# Shaping a minibinder against a Sulfobacillus DUF393 protein

The starting design is a 66-residue minibinder whose two helices lie against a largely hydrophobic, helical surface of its target, a DUF393 domain-containing protein from Sulfobacillus. All structures and binding effects here are computed, not measured.

Target sequence: MENDSSIVVFYDEDCPACQIAVKQWKGCDEDKQLTFTSCRMPQSQQIVGDKAVDEIHVVRQGTVYSGVAALLEIYRRLPRLRYILWILLVARALGLADPLYRWFAKNRMVLGQLVK

Starting design: HEKEKKKKIIKKITKIAAAEVADEVADKIVKKLGKGKGGKKLKKKVKAEVAKVVAAIVTPILYQFL

Here is the predicted structure of the unmutated complex.
Amino acid sequence: MENDSSIVVFYDEDCPACQIAVKQWKGCDEDKQLTFTSCRMPQSQQIVGDKAVDEIHVVRQGTVYSGVAALLEIYRRLPRLRYILWILLVARALGLADPLYRWFAKNRMVLGQLVK
Amino acid sequence: HEKEKKKKIIKKITKIAAAEVADEVADKIVKKLGKGKGGKKLKKKVKAEVAKVVAAIVTPILYQFL
């Protein structure tokens, strides 16, 4: 199902915190705009590279988005989570989104263990 | 009881994230305002305010995930 809004989300299948986020996004993706694939699959690595495990990646119509930009693309398509989109936009305007994302990406494995 | 557990985890992660991100951001702000490592007192004030903002940003995001 490909249209102007559809995106492919590349995530770390071995990351428990990432799996939790994907589960929540799938539950809110009522228009089926998001396709999820593991960044660890060989075909994914041809598209987003072998460093895609370090941060989330999104591909929309051949354009690759990573980090905060990828999150914005995801939340633009989730009306039930629109408040998160606005929070992320404000955070980026304040210069806080990238440092915050880097902190969570750095600690994602430890955070996944804490929430288990 | 699962809701109470999630609230405690969210508060813990939020405090750590806010403190570390605010420290990094406060360093950058102080650098732009002075030569190199500006005053430690200014950094502490900036860090406290940025930490409040970061906590306000992080808390609702964590509730979406947890």

The binder's first helix runs along target W103, touching it with I13, I16, A17, E20 and V21, while binder E24 forms a salt bridge with target R102. The second helix covers target I84, I87, L96, L100 and F104. Near its end, binder Q64 hydrogen-bonds to target Y75, and binder F65 rests on target A21.

Each mutant is made from the running best and compared with it. Mutations always refer to the binder.

## Mutant 1

Q: What is the predicted binding consequence of I16M/V50L/F65L?

A: Improvement. The partners stay the same: binder M16 lies on target W103, L50 grazes target L96, and L65 sits on target A21. Leucine may fit there more comfortably than a rigid ring, but this mutant cannot separate the three effects. It becomes the running best.

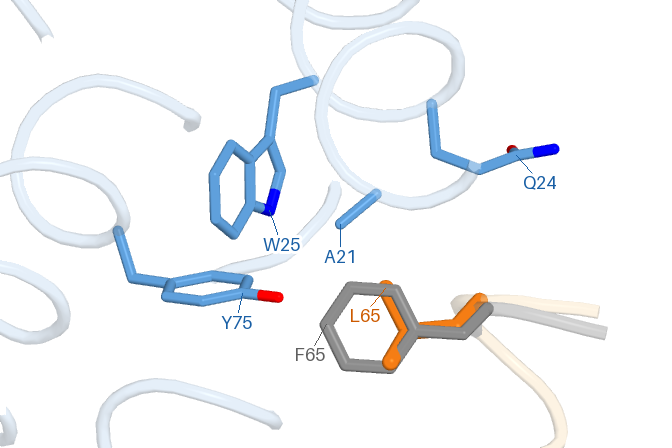
F65L near target A21, Q24, W25 and Y75, with the old side chain gray, the new one orange and target residues blue. These views use one predicted model apiece and draw its polar contacts as dashes; a bond that most other predictions lack is treated as absent in the text.

## Mutant 2

Q: Suppose E2H were present. Would the design be expected to bind more poorly?

A: No, better. Position 2, at the start of the first helix, has no lasting contact with the target as either residue, so the interface does not explain the gain. E2H is carried forward.

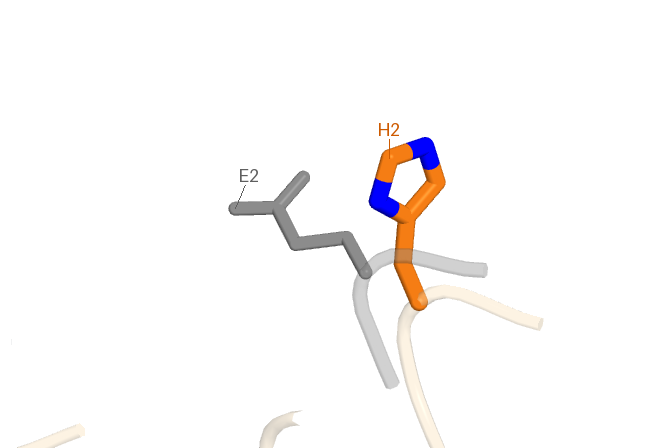
E2H, with no target residue near enough to draw.

## Mutant 3

Q: Is K12M predicted to strengthen or weaken binding?

A: Neither; it stays about the same. Binder K12, in the first helix, only brushes target L114, and methionine finds no steady partner. A more hydrophobic side chain apparently has little to offer at this edge. K12 stays.

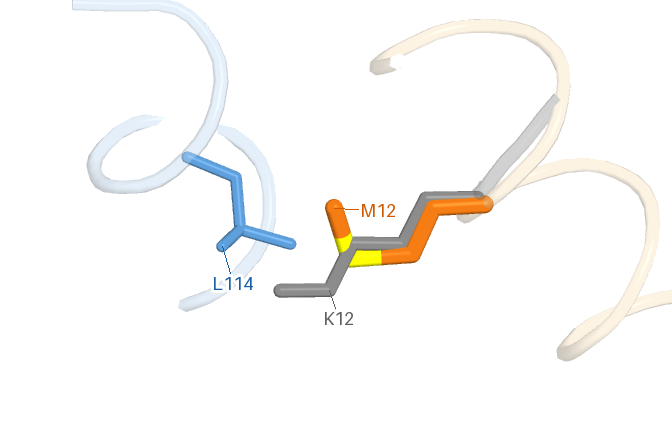
K12M beside target L114.

## Mutant 4

Q: Does the I13V/L50V/V54E model hold the target more tightly?

A: Seemingly not; its predicted grip loosens. The shorter V13 keeps target F104 and L111 but loses W103, and V50 withdraws to a glancing contact with target L96. Binder position 54 trades target L96 for L100, bringing a carboxylate against a hydrophobic side chain. Any of these could contribute, and none is kept.

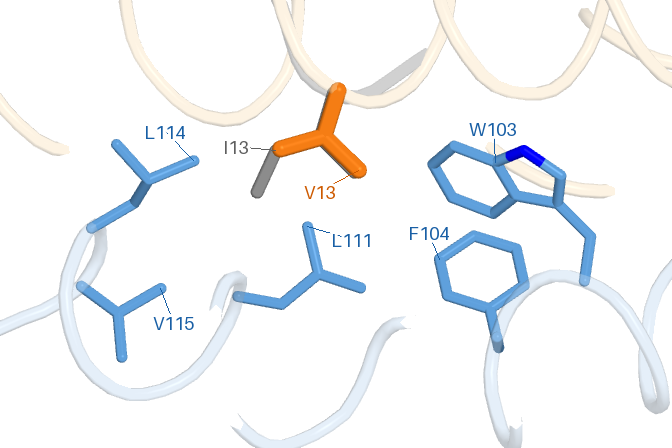
I13V among target W103, F104, L111, L114 and V115.

## Mutant 5

Q: How is V54I/Q64H predicted to alter recognition of the target?

A: Recognition improves. Binder I54 reaches target L100 as well as L96. Binder H64 preserves glutamine's hydrogen bond to target Y75 and its contacts with L81 and I84, and also packs against the Y75 side chain. Elsewhere, binder L65 gains target Q24, while binder I57 loses target L96.

Both mutations plausibly fill the interface better, though their shares are unknown. The pair joins the running best.

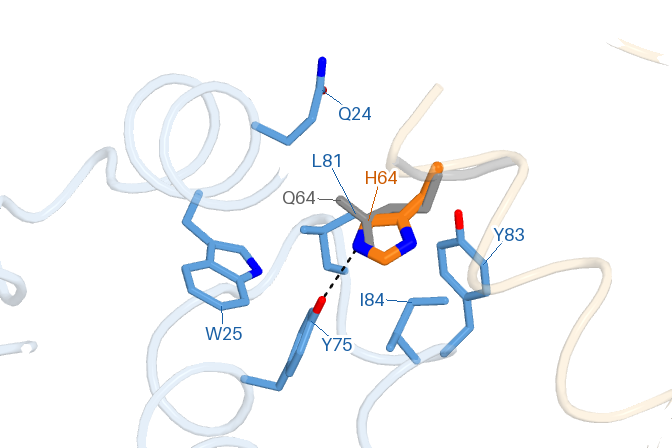
Q64H with target Q24, Y75, L81 and I84 among its neighbours.

## Mutant 6

Q: Quick check on V25N/P60A/L65S: predicted gain, loss, or wash?

A: Loss, and a large one. Binder N25 puts a polar amide against target L96 and P99. A60 scarcely reaches target I87, where proline sat, and S65 replaces leucine's packing on target A21 and Q24 with faint contacts.

Binder H64 picks up target Q24 and Y83, but the salt bridge to target R102 disappears, along with binder A17's contact with target F104 and I61's with target I84. Thinning the hydrophobic face in several places is a likely cause. The running best stands.

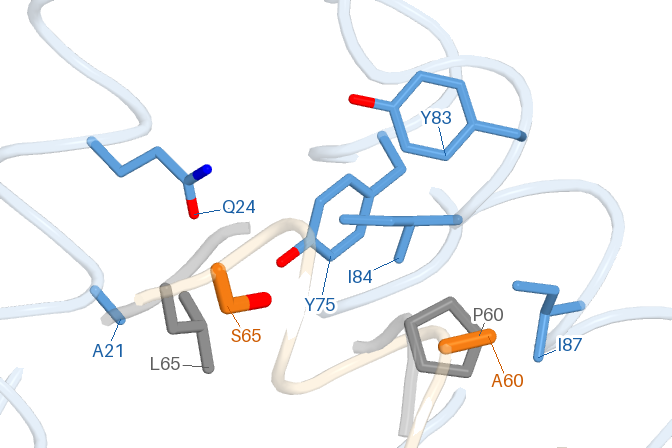
L65S and P60A near target A21, Q24, Y75 and I87.

## Mutant 7

Q: What verdict describes the predicted effect of H64V on binding?

A: Decline. Valine's side chain cannot hydrogen-bond, and it loses target Y75 and L81. It lies on target Y83 and I84, with a backbone hydrogen bond to target Q24. Binder L62 also loses target F104, and L65 loses target Q24. This suggests that position 64 needs a polar group long enough to reach the tyrosine. H64 stays.

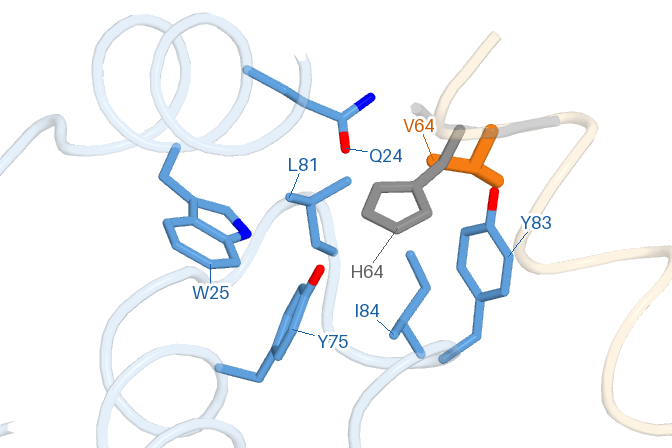
H64V near target Q24, Y75, L81, Y83 and I84.

## Mutant 8

Q: With L62I in place, would the model be a poorer binder?

A: No, it is predicted to be about as good as before. Both isomers, late in the second helix, rest against target F104, so this contact seems to tolerate a change in branching. L62 is retained.

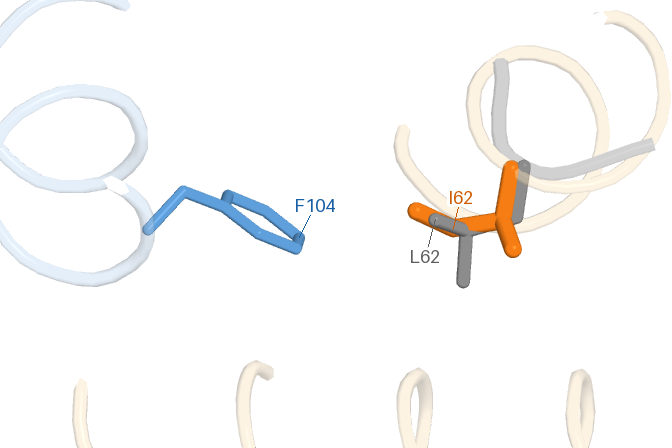
L62I against target F104.

## Mutant 9

Q: Is L65F expected to strengthen or weaken binding?

A: To weaken it greatly. The ring keeps target A21 and Q24 and even adds W25. However, neighbouring binder H64 loses both its hydrogen bond and its packing with target Y75, and binder L62 leaves target F104.

The bulkier residue probably displaces the end of the helix, gaining a contact at its neighbours' expense. This also hints that F65L helped in mutant 1, although position 64 was then glutamine. L65 stays.

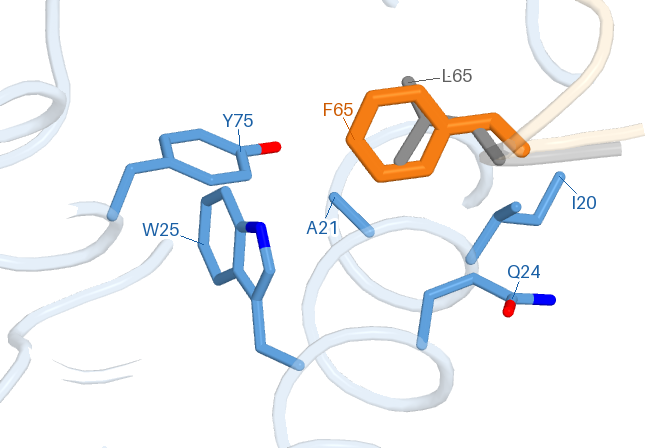
L65F beside target I20, A21, Q24, W25 and Y75.

## Mutant 10

Q: Does H1S give a tighter hold on the target?

A: Seemingly yes, according to the prediction. Neither histidine nor serine at the binder's tip touches the target steadily, so contacts offer no explanation. Serine often caps the start of a helix well, but that is only a possibility here. H1S enters the running best.

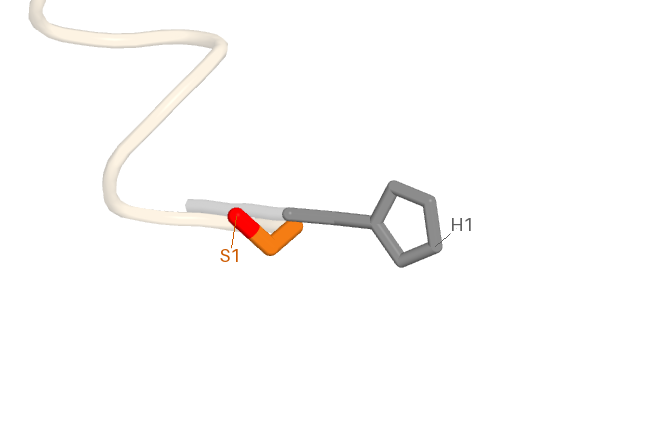
H1S, with no target residue within drawing range.

## Mutant 11

Q: What does P60I/I61L/L66I do to predicted recognition?

A: Recognition worsens sharply. Binder I60 adds target Y83 to its contact with I87, but L61 loses target I87, keeping only I84. The terminal I66 keeps target V115 but lets go of target I20.

All three replacements are hydrophobic, so shape is the likelier problem. Removing proline may also alter the course of the helix. No one mutation can be blamed, and all are dropped.

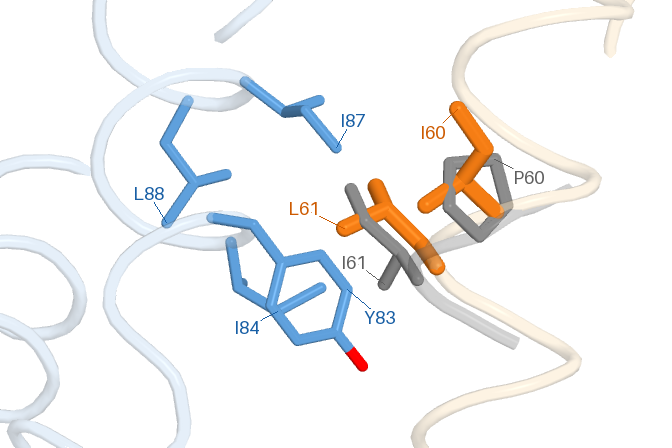
P60I and I61L facing target Y83, I84, I87 and L88.

## Mutant 12

Q: Is I54V/L65F a gain, a loss, or a wash in predicted binding?

A: A heavy loss. Binder V54 still touches target L96 and L100, while F65 spreads from target A21 onto I20 and Q24. Binder H64 gains target Q24 but again parts from Y75, and binder I61 loses target I84. L65F was very costly alone, so it could account for this without any harm from I54V. Neither is adopted.

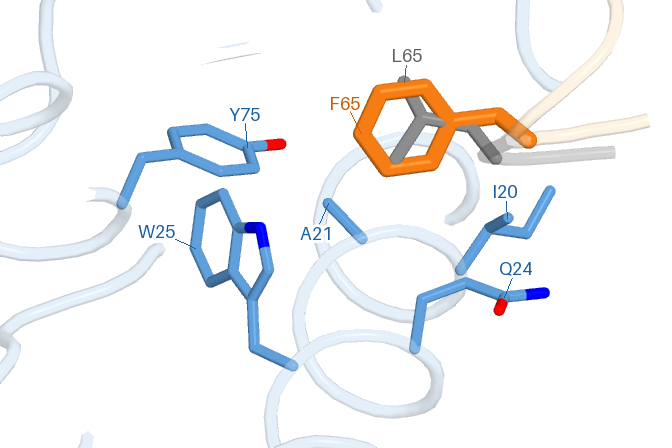
L65F in the I54V/L65F mutant, near target I20, A21, Q24 and Y75.

## Mutant 13

Q: What is the computed binding consequence of M16L/L65F?

A: Decline, and a steep one. Binder L16 lies on target W103 as methionine did, and F65 stays on target A21. Once more, binder H64 loses its hydrogen bond and packing with target Y75, and binder L66 slips off target I20. The recurring pattern points to phenylalanine and leaves M16L's own effect unresolved. The running best is unchanged.

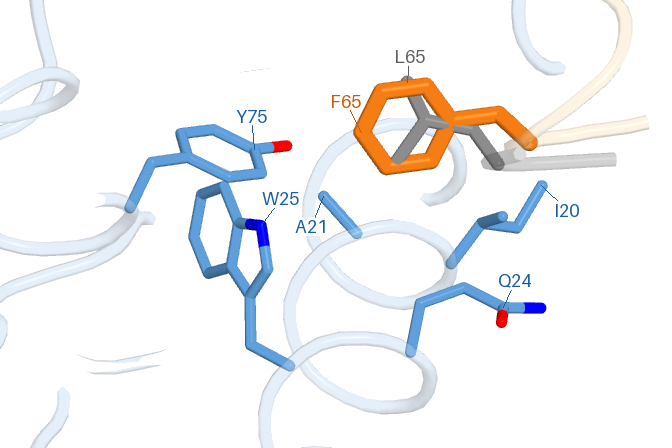
L65F in the M16L/L65F mutant, near target I20, A21, Q24 and Y75.

## Mutant 14

Q: Suppose the binder carried E20D/L62K. Would its predicted binding be poorer?

A: Yes, far poorer. The complex cannot be placed with confidence, so the new contacts are unknown. Previously, binder E20 hydrogen-bonded to and lay against target W103, and binder L62 touched target F104. Aspartate may be too short for that bond, and lysine would bring charge to a hydrophobic patch. Both explanations are tentative, and the pair is discarded.

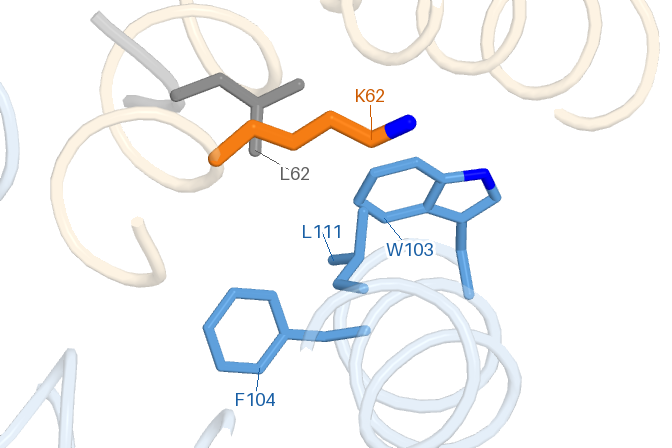
L62K with target W103, F104 and L111, in an uncertain pose.

## Mutant 15

Q: Should M16Y/V21M/L66M strengthen or weaken modelled binding?

A: It is predicted to weaken it substantially. Binder Y16 still meets target W103, but M21 loses target P99 while keeping L100 and W103, and M66 loses target I20. Binder I13 and A17 leave target F104, and I54 leaves target L100.

New contacts appear, including a salt bridge from binder E20 to target K106, yet do not compensate. Larger side chains around the tryptophan may shift how the helices sit. None of the three is kept.

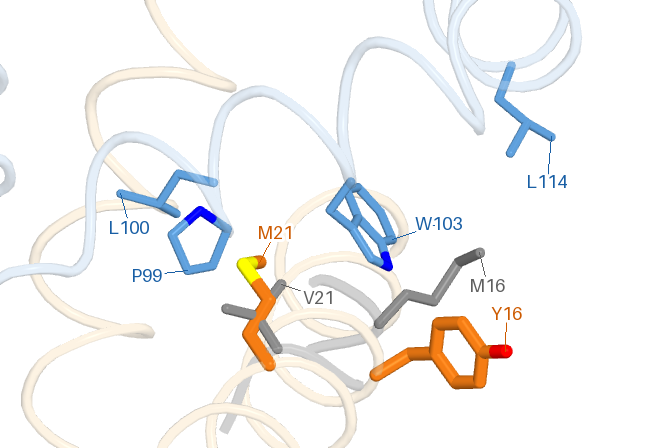
V21M and M16Y near target P99, L100, W103 and L114.

## Mutant 16

Q: Does E20A tighten the predicted hold on the target?

A: Seemingly not; the grip stays similar. Alanine gives up the hydrogen bond to target W103 but still packs against it, so that bond appears dispensable. This makes L62K the stronger suspect in mutant 14, although aspartate could carry a cost that alanine does not. E20 remains.

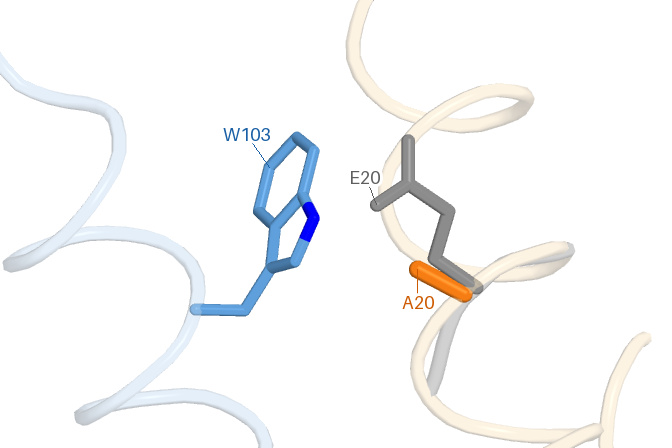
E20A beside target W103.

## The overall best and what the target wants

The overall best is mutant 10, which carries H1S/E2H/I16M/V50L/V54I/Q64H/F65L. It is predicted to bind far better than the start, with a confidently modelled interface.

Final design: SHKEKKKKIIKKITKMAAAEVADEVADKIVKKLGKGKGGKKLKKKVKAELAKVIAAIVTPILYHLL

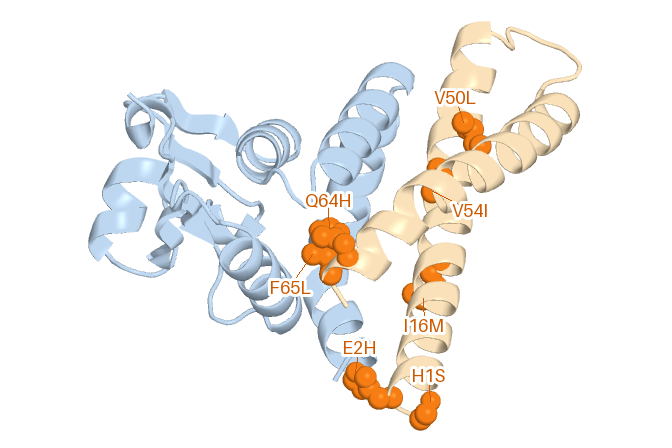
The whole final complex, with the target pale blue, the binder pale orange and side chains that differ from the start as orange spheres.

The predictions favor a closely fitted hydrophobic face. On the first helix, binder I13, M16, A17, V21 and V25 cover the target's P99, L100, W103 and F104 region, with binder E24 pairing with target R102. On the second, binder L50, I54 and V58 cover target L96 and L100, while I57, P60 and I61 meet target I87. Leucine or isoleucine serves at binder position 62, against target F104.

The clearest preferences lie near the binder's C-terminus: a side chain such as histidine at 64 that can hydrogen-bond to target Y75, and leucine at 65, whose size seems to leave that bond intact. Positions 12 and 20 show some tolerance, and the gains at 1 and 2 have no contact explanation.

The predictions argue against valine at 64 and phenylalanine at 65. Less certainly, because the mutations came in groups, they discourage polar or charged residues at 25, 54 and 62, extra bulk around target W103, and reshaping positions 60, 61 and 66.